Interviewer: What is the target, and where does the binder sit?

Designer: It is an immunity MXAN-0049 domain-containing protein from Paenibacillaceae, or possibly one domain of it. A three-helix minibinder lies across loops, strands and a helix bearing aromatic, aliphatic and charged side chains. All structures and outcomes here are predictions, with no affinity measurements behind them.

Interviewer: The target sequence is: MRIWKIESDVKGYNSLQLVNFEDDQERYFGKFESLTPLQQNWGEVQVYTIEEGELSDLPHFWGYSKAMVMSEKAKKVLESKLSSCVEFLPLQHKEGKYYVLHVLSILQAVDYESALLRKLPSGLVVGFEKYAFKPEVIDGYNIFKVFLNERVYGTETFVSDEIKEIVEENNLKGFKFIEV

The starting binder is: QDEEDEILLDALLQIYKKKLRRLLERGDDPDVIDDIIELFADLLDEVFDNDDGDIRYRIRQAHRRLSFVMDFI

Binder Arg64, in helix 3, forms a salt bridge with target Glu7 and hydrogen-bonds to the Ser8 backbone. Will histidine in its place engage the target more strongly?

Designer: No, about as strongly, by prediction. Histidine loses both links and only grazes target His60, suggesting those links contribute little. Arginine stays.

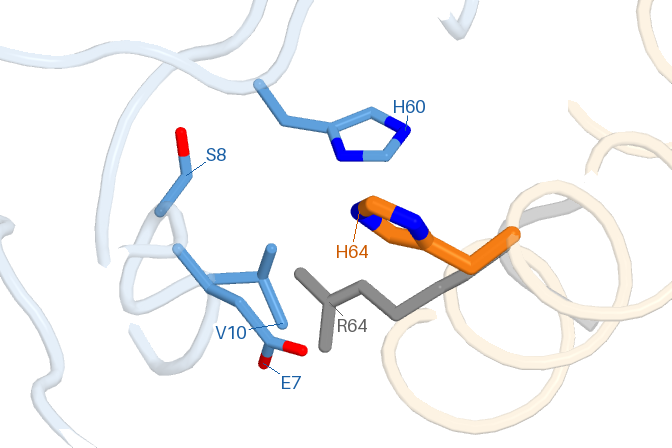
Histidine (orange) in place of binder Arg64 (gray), with target Glu7, Ser8, Val10 and His60 in blue. These views use one predicted model apiece and draw its polar contacts as dashes; only those that persist from model to model count as bonds in the text.

Interviewer: Should tyrosine in place of that same Arg64 be considered a gain-of-binding variant?

Designer: No, predicted binding is neutral. Tyrosine keeps the bond to target Ser8 and rests against His60. Elsewhere, binder Arg22 pairs with target Glu26 and binder Asp71 bonds to target Thr155, without net benefit. The position seems tolerant.

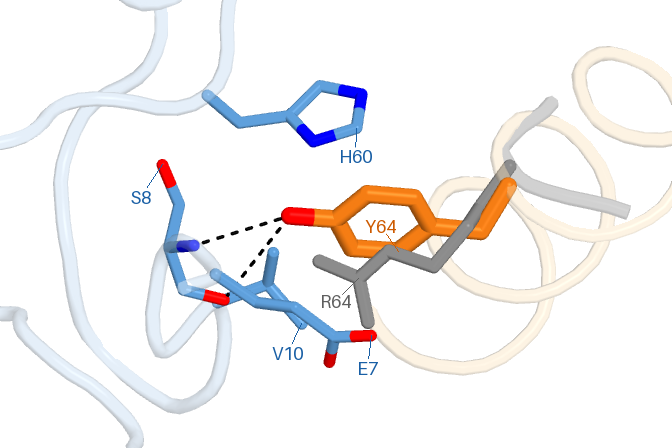
Tyrosine in place of Arg64, with target Glu7, Ser8, Val10 and His60.

Interviewer: Binder Arg56 salt-bridges target Glu51 and bonds to the Glu52 backbone, while binder His63 hydrogen-bonds to target His60 and touches Trp62. Is glutamate in place of Arg56, with phenylalanine in place of His63, likely to make the binder stickier?

Designer: No, it is predicted to be less sticky, and no reliable pose emerges. Charge repulsion or a lost hydrogen bond could be responsible, but this variant cannot separate them.

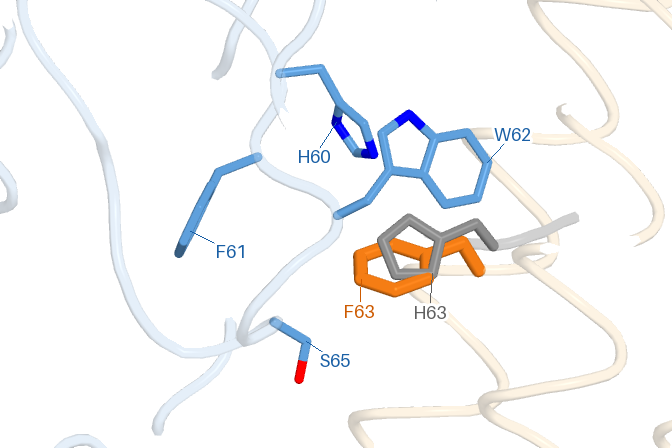
Phenylalanine in place of His63, with target His60, Phe61, Trp62 and Ser65.

Interviewer: Will leucine in place of Arg56, alone, strengthen engagement?

Designer: No, computed binding weakens, and the pose is uncertain. Neither leucine nor glutamate can pair with target Glu51, so the positive charge probably matters.

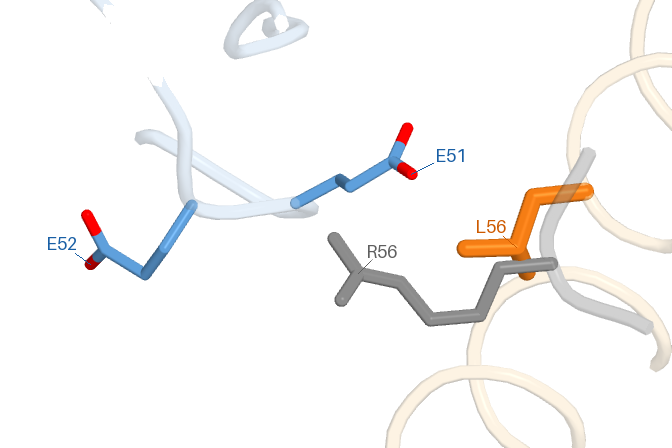
Leucine in place of Arg56, with target Glu51 and Glu52.

Interviewer: Binder Ile15 rests against target Trp62, which binder Ile59 only brushes. Does valine in place of Ile15, with threonine in place of Ile59, gain binding?

Designer: No, the prediction is neutral. Valine makes only faint contact, while threonine settles against Trp62 and binder Arg21 pairs with target Glu22. These shifts may cancel, and neither mutation is kept.

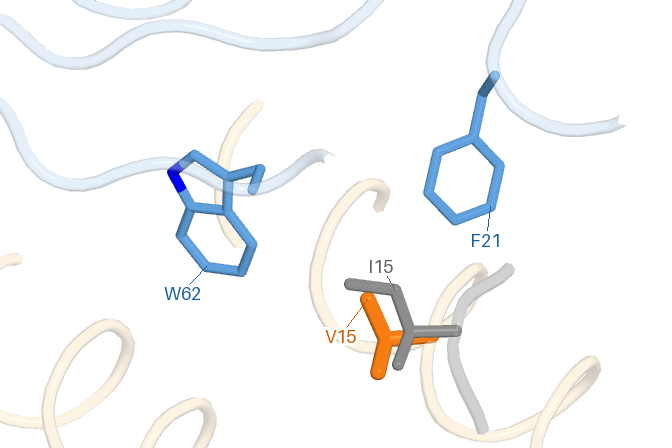
Valine in place of Ile15, with target Phe21 and Trp62.

Interviewer: Near the binder's tail, Asp71 hydrogen-bonds with target Ser65 and Lys66, and binder Ile73 touches target Leu124. Is tyrosine in place of Asp71, plus tryptophan in place of Ile73, likely to be stickier?

Designer: No, expected binding is essentially unchanged. Tyrosine finds no lasting partner, and tryptophan just skims target Arg151. The contacts don't explain why those losses cost so little.

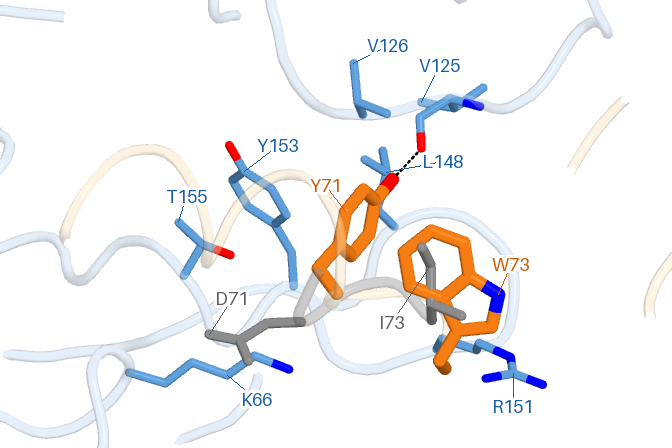
Tyrosine in place of Asp71 and tryptophan in place of Ile73, with target Lys66, Arg151 and Tyr153.

Interviewer: Will phenylalanine in place of His63, the partner of target His60 and Trp62, engage more strongly by itself?

Designer: No, less strongly in the prediction, with no dependable pose. This mutation is harmful alone, plausibly because phenylalanine cannot make histidine's hydrogen bond. The starting design remains the running best.

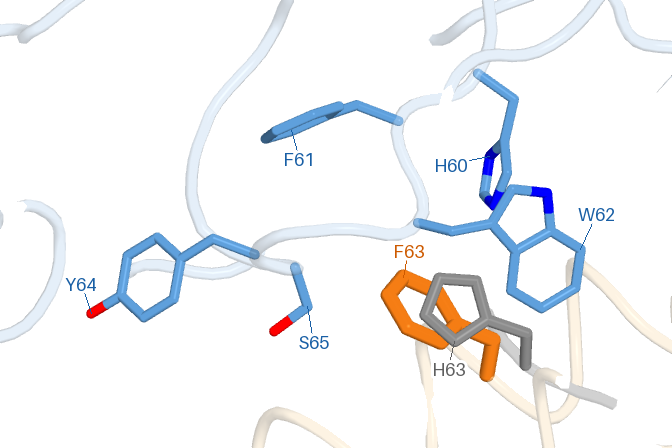
Phenylalanine in place of His63, with target His60, Trp62 and Tyr64.

Interviewer: In helix 1, binder Lys18 salt-bridges target Glu22 and hydrogen-bonds to Gln25. Is tyrosine in its place a gain-of-binding mutation?

Designer: Yes, the predicted gain is large, and this becomes the running best. The ring lies against target Phe21, Glu22 and Gln25, while binder Arg21 takes over the salt bridge. Binder Val32 and Asp35 also gain packing against target Leu124 and Pro121, respectively. A broad ring probably covers the target helix better than a slender lysine.

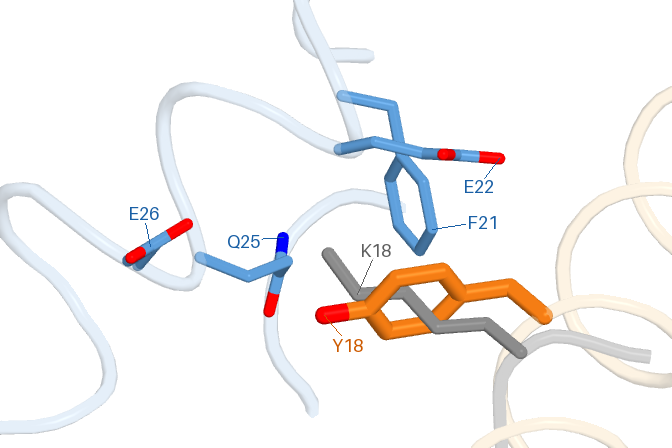
Tyrosine in place of Lys18, with target Phe21, Glu22, Gln25 and Glu26.

Interviewer: On that background, is asparagine in place of Arg64, which holds target Glu7 and Ser8, likely to be stickier?

Designer: No, modelled binding hardly moves. Asparagine only brushes target Val10 and His60, again suggesting that arginine's links are dispensable. The mutation is dropped.

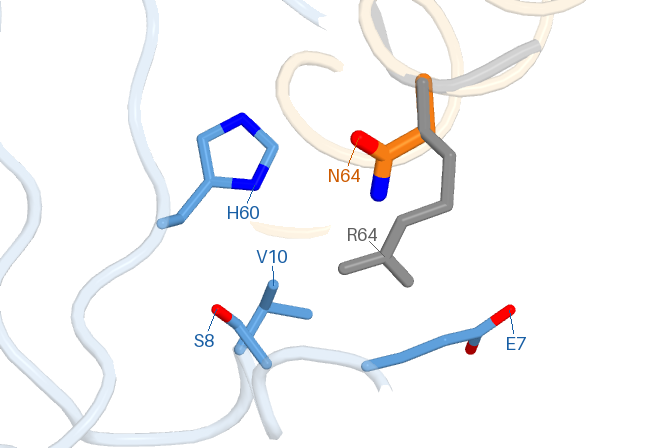
Asparagine in place of Arg64, with target Glu7, Ser8, Val10 and His60.

Interviewer: Binder Ala11 sits against target Trp62, and binder Ser67 grazes target Ser65 and Thr155. Will tyrosine in place of Ala11, with histidine in place of Ser67, strengthen engagement?

Designer: No, predicted binding is far weaker, and the binder cannot be placed reliably. Tyrosine may overcrowd the space beside Trp62, though histidine could share the blame.

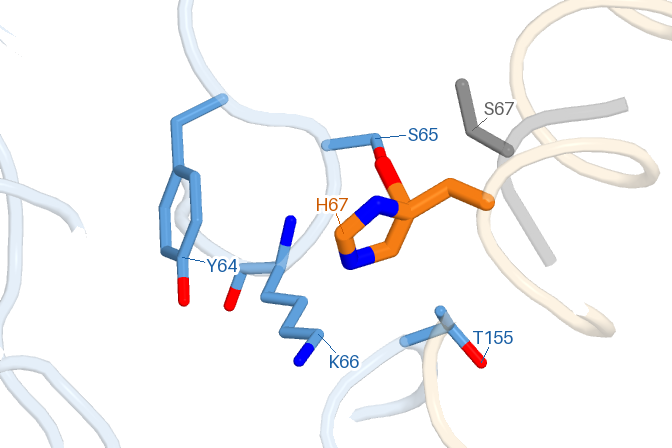
Histidine in place of Ser67, with target Tyr64, Ser65, Lys66 and Thr155.

Interviewer: In helix 3, binder Arg60 salt-bridges target Glu51 and bonds to the backbones of Val10 and Tyr13. Should lysine in its place count as a gain of binding?

Designer: Yes, a large computed gain, so it joins Tyr18 in the running best. Lysine gives up the Tyr13 bond, keeps the other links and packs against target His60 and Trp62. Its slimmer tip may fit better beside those rings, although arginine also touches them in the starting design, so contacts only partly explain the gain.

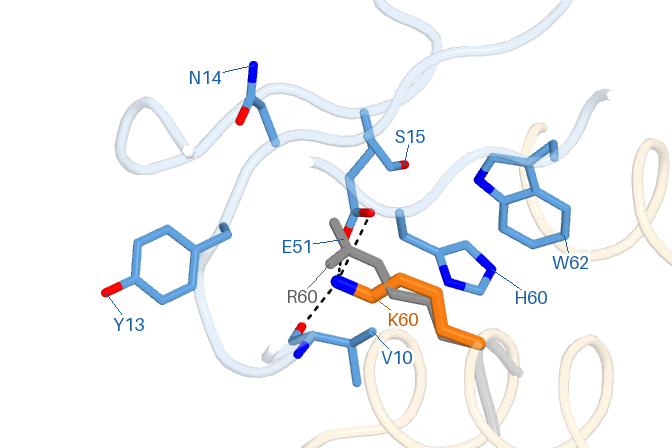
Lysine in place of Arg60, with target Val10, Tyr13, Glu51, His60 and Trp62.

Interviewer: Binder Glu4, early in helix 1, has no consistent target partner. Is methionine in its place likely to make the binder stickier?

Designer: No, predicted stickiness stays about level, and glutamate remains. Methionine reaches target Glu51, but that contact may be too exposed to matter.

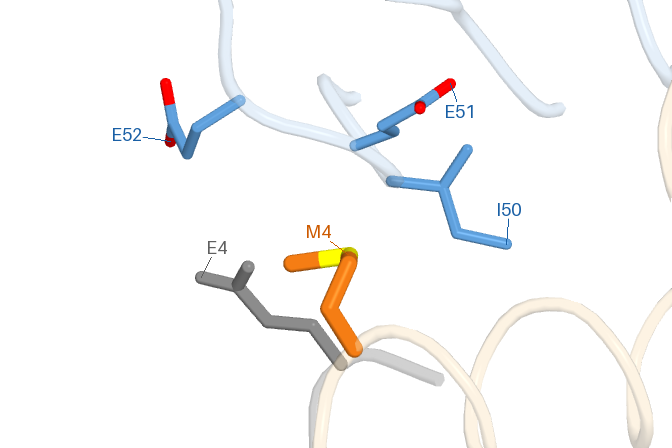
Methionine in place of Glu4, with target Ile50, Glu51 and Glu52.

Interviewer: Binder Leu12 only lightly contacts target Trp62. Will aspartate in its place engage more strongly?

Designer: No, far less strongly by prediction, with no trustworthy pose. Leucine may support the binder's own core, where burying a charge would be costly.

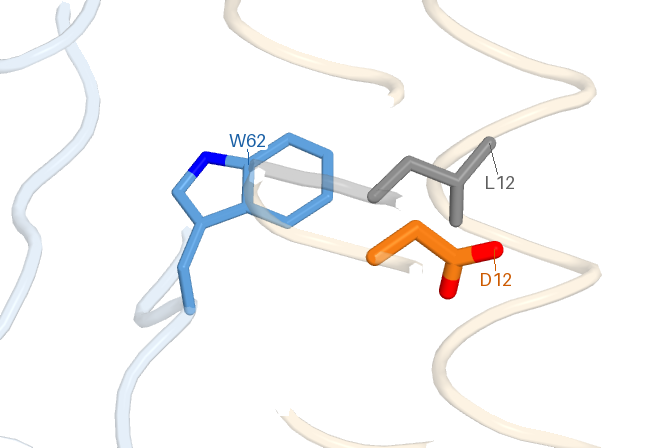
Aspartate in place of Leu12, with target Trp62.

Interviewer: Binder Ser67 skims target Ser65 and Thr155, while binder Phe68 leans on target Thr155 and Glu156. Does leucine in place of Ser67, with lysine in place of Phe68, gain binding?

Designer: Yes, it gains predicted binding, and both enter the running best. Leucine packs against target Ser65, and lysine salt-bridges target Glu156 despite the like charge of target Lys5 nearby. Packing, charge pairing or both could account for it.

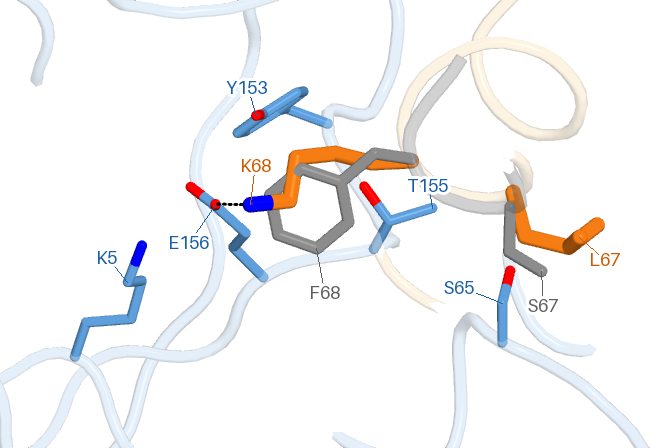
Leucine in place of Ser67 and lysine in place of Phe68, with target Lys5, Ser65, Thr155 and Glu156.

Interviewer: Binder Arg64 still holds target Glu7 and Ser8. Is asparagine in its place likely to be stickier in this setting?

Designer: No, computed binding is much the same, so arginine stays. Asparagine scarcely reaches target Val10 and His60. New links from binder Lys19 and Arg22 to target Gln25 and Glu26 may compensate, or the position may simply matter little.

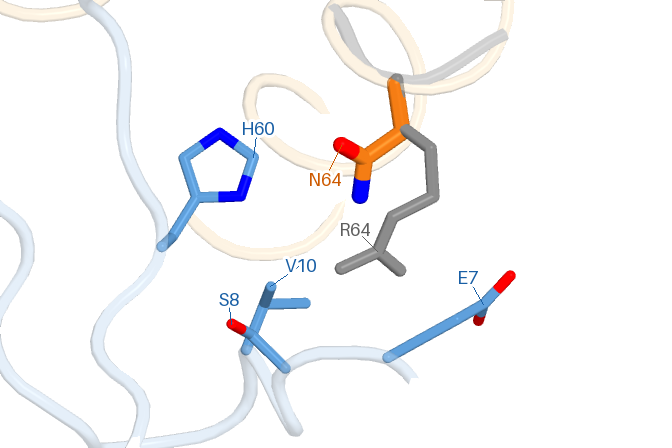
Asparagine in place of Arg64, with target Glu7, Ser8, Val10 and His60.

Interviewer: Which design is best overall?

Designer: The one carrying Tyr18, Lys60, Leu67 and Lys68. It is predicted to bind far better than the start, with a confidently modelled interface: QDEEDEILLDALLQIYKYKLRRLLERGDDPDVIDDIIELFADLLDEVFDNDDGDIRYRIKQAHRRLLKVMDFI

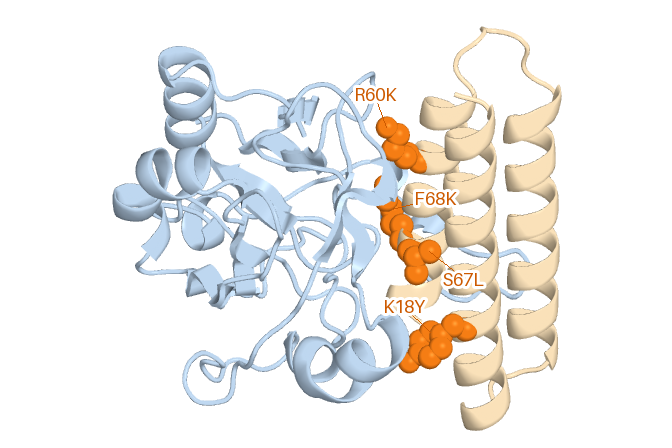
The final complex, with the target pale blue, the binder pale orange and the mutated side chains as orange spheres.

Interviewer: What does this target want from a binder?

Designer: The predictions favor tyrosine at binder position 18 against the target helix, and lysine at 60 beside target Glu51 and Trp62. They favor keeping a positive charge at 56 and a hydrogen-bonding histidine at 63, and adopting leucine at 67 together with lysine at 68. Position 64 accepts several side chains without improving. They argue against aspartate in place of the hydrophobic Leu12 and, less certainly, against bulk at 11, where a small alanine fits against target Trp62.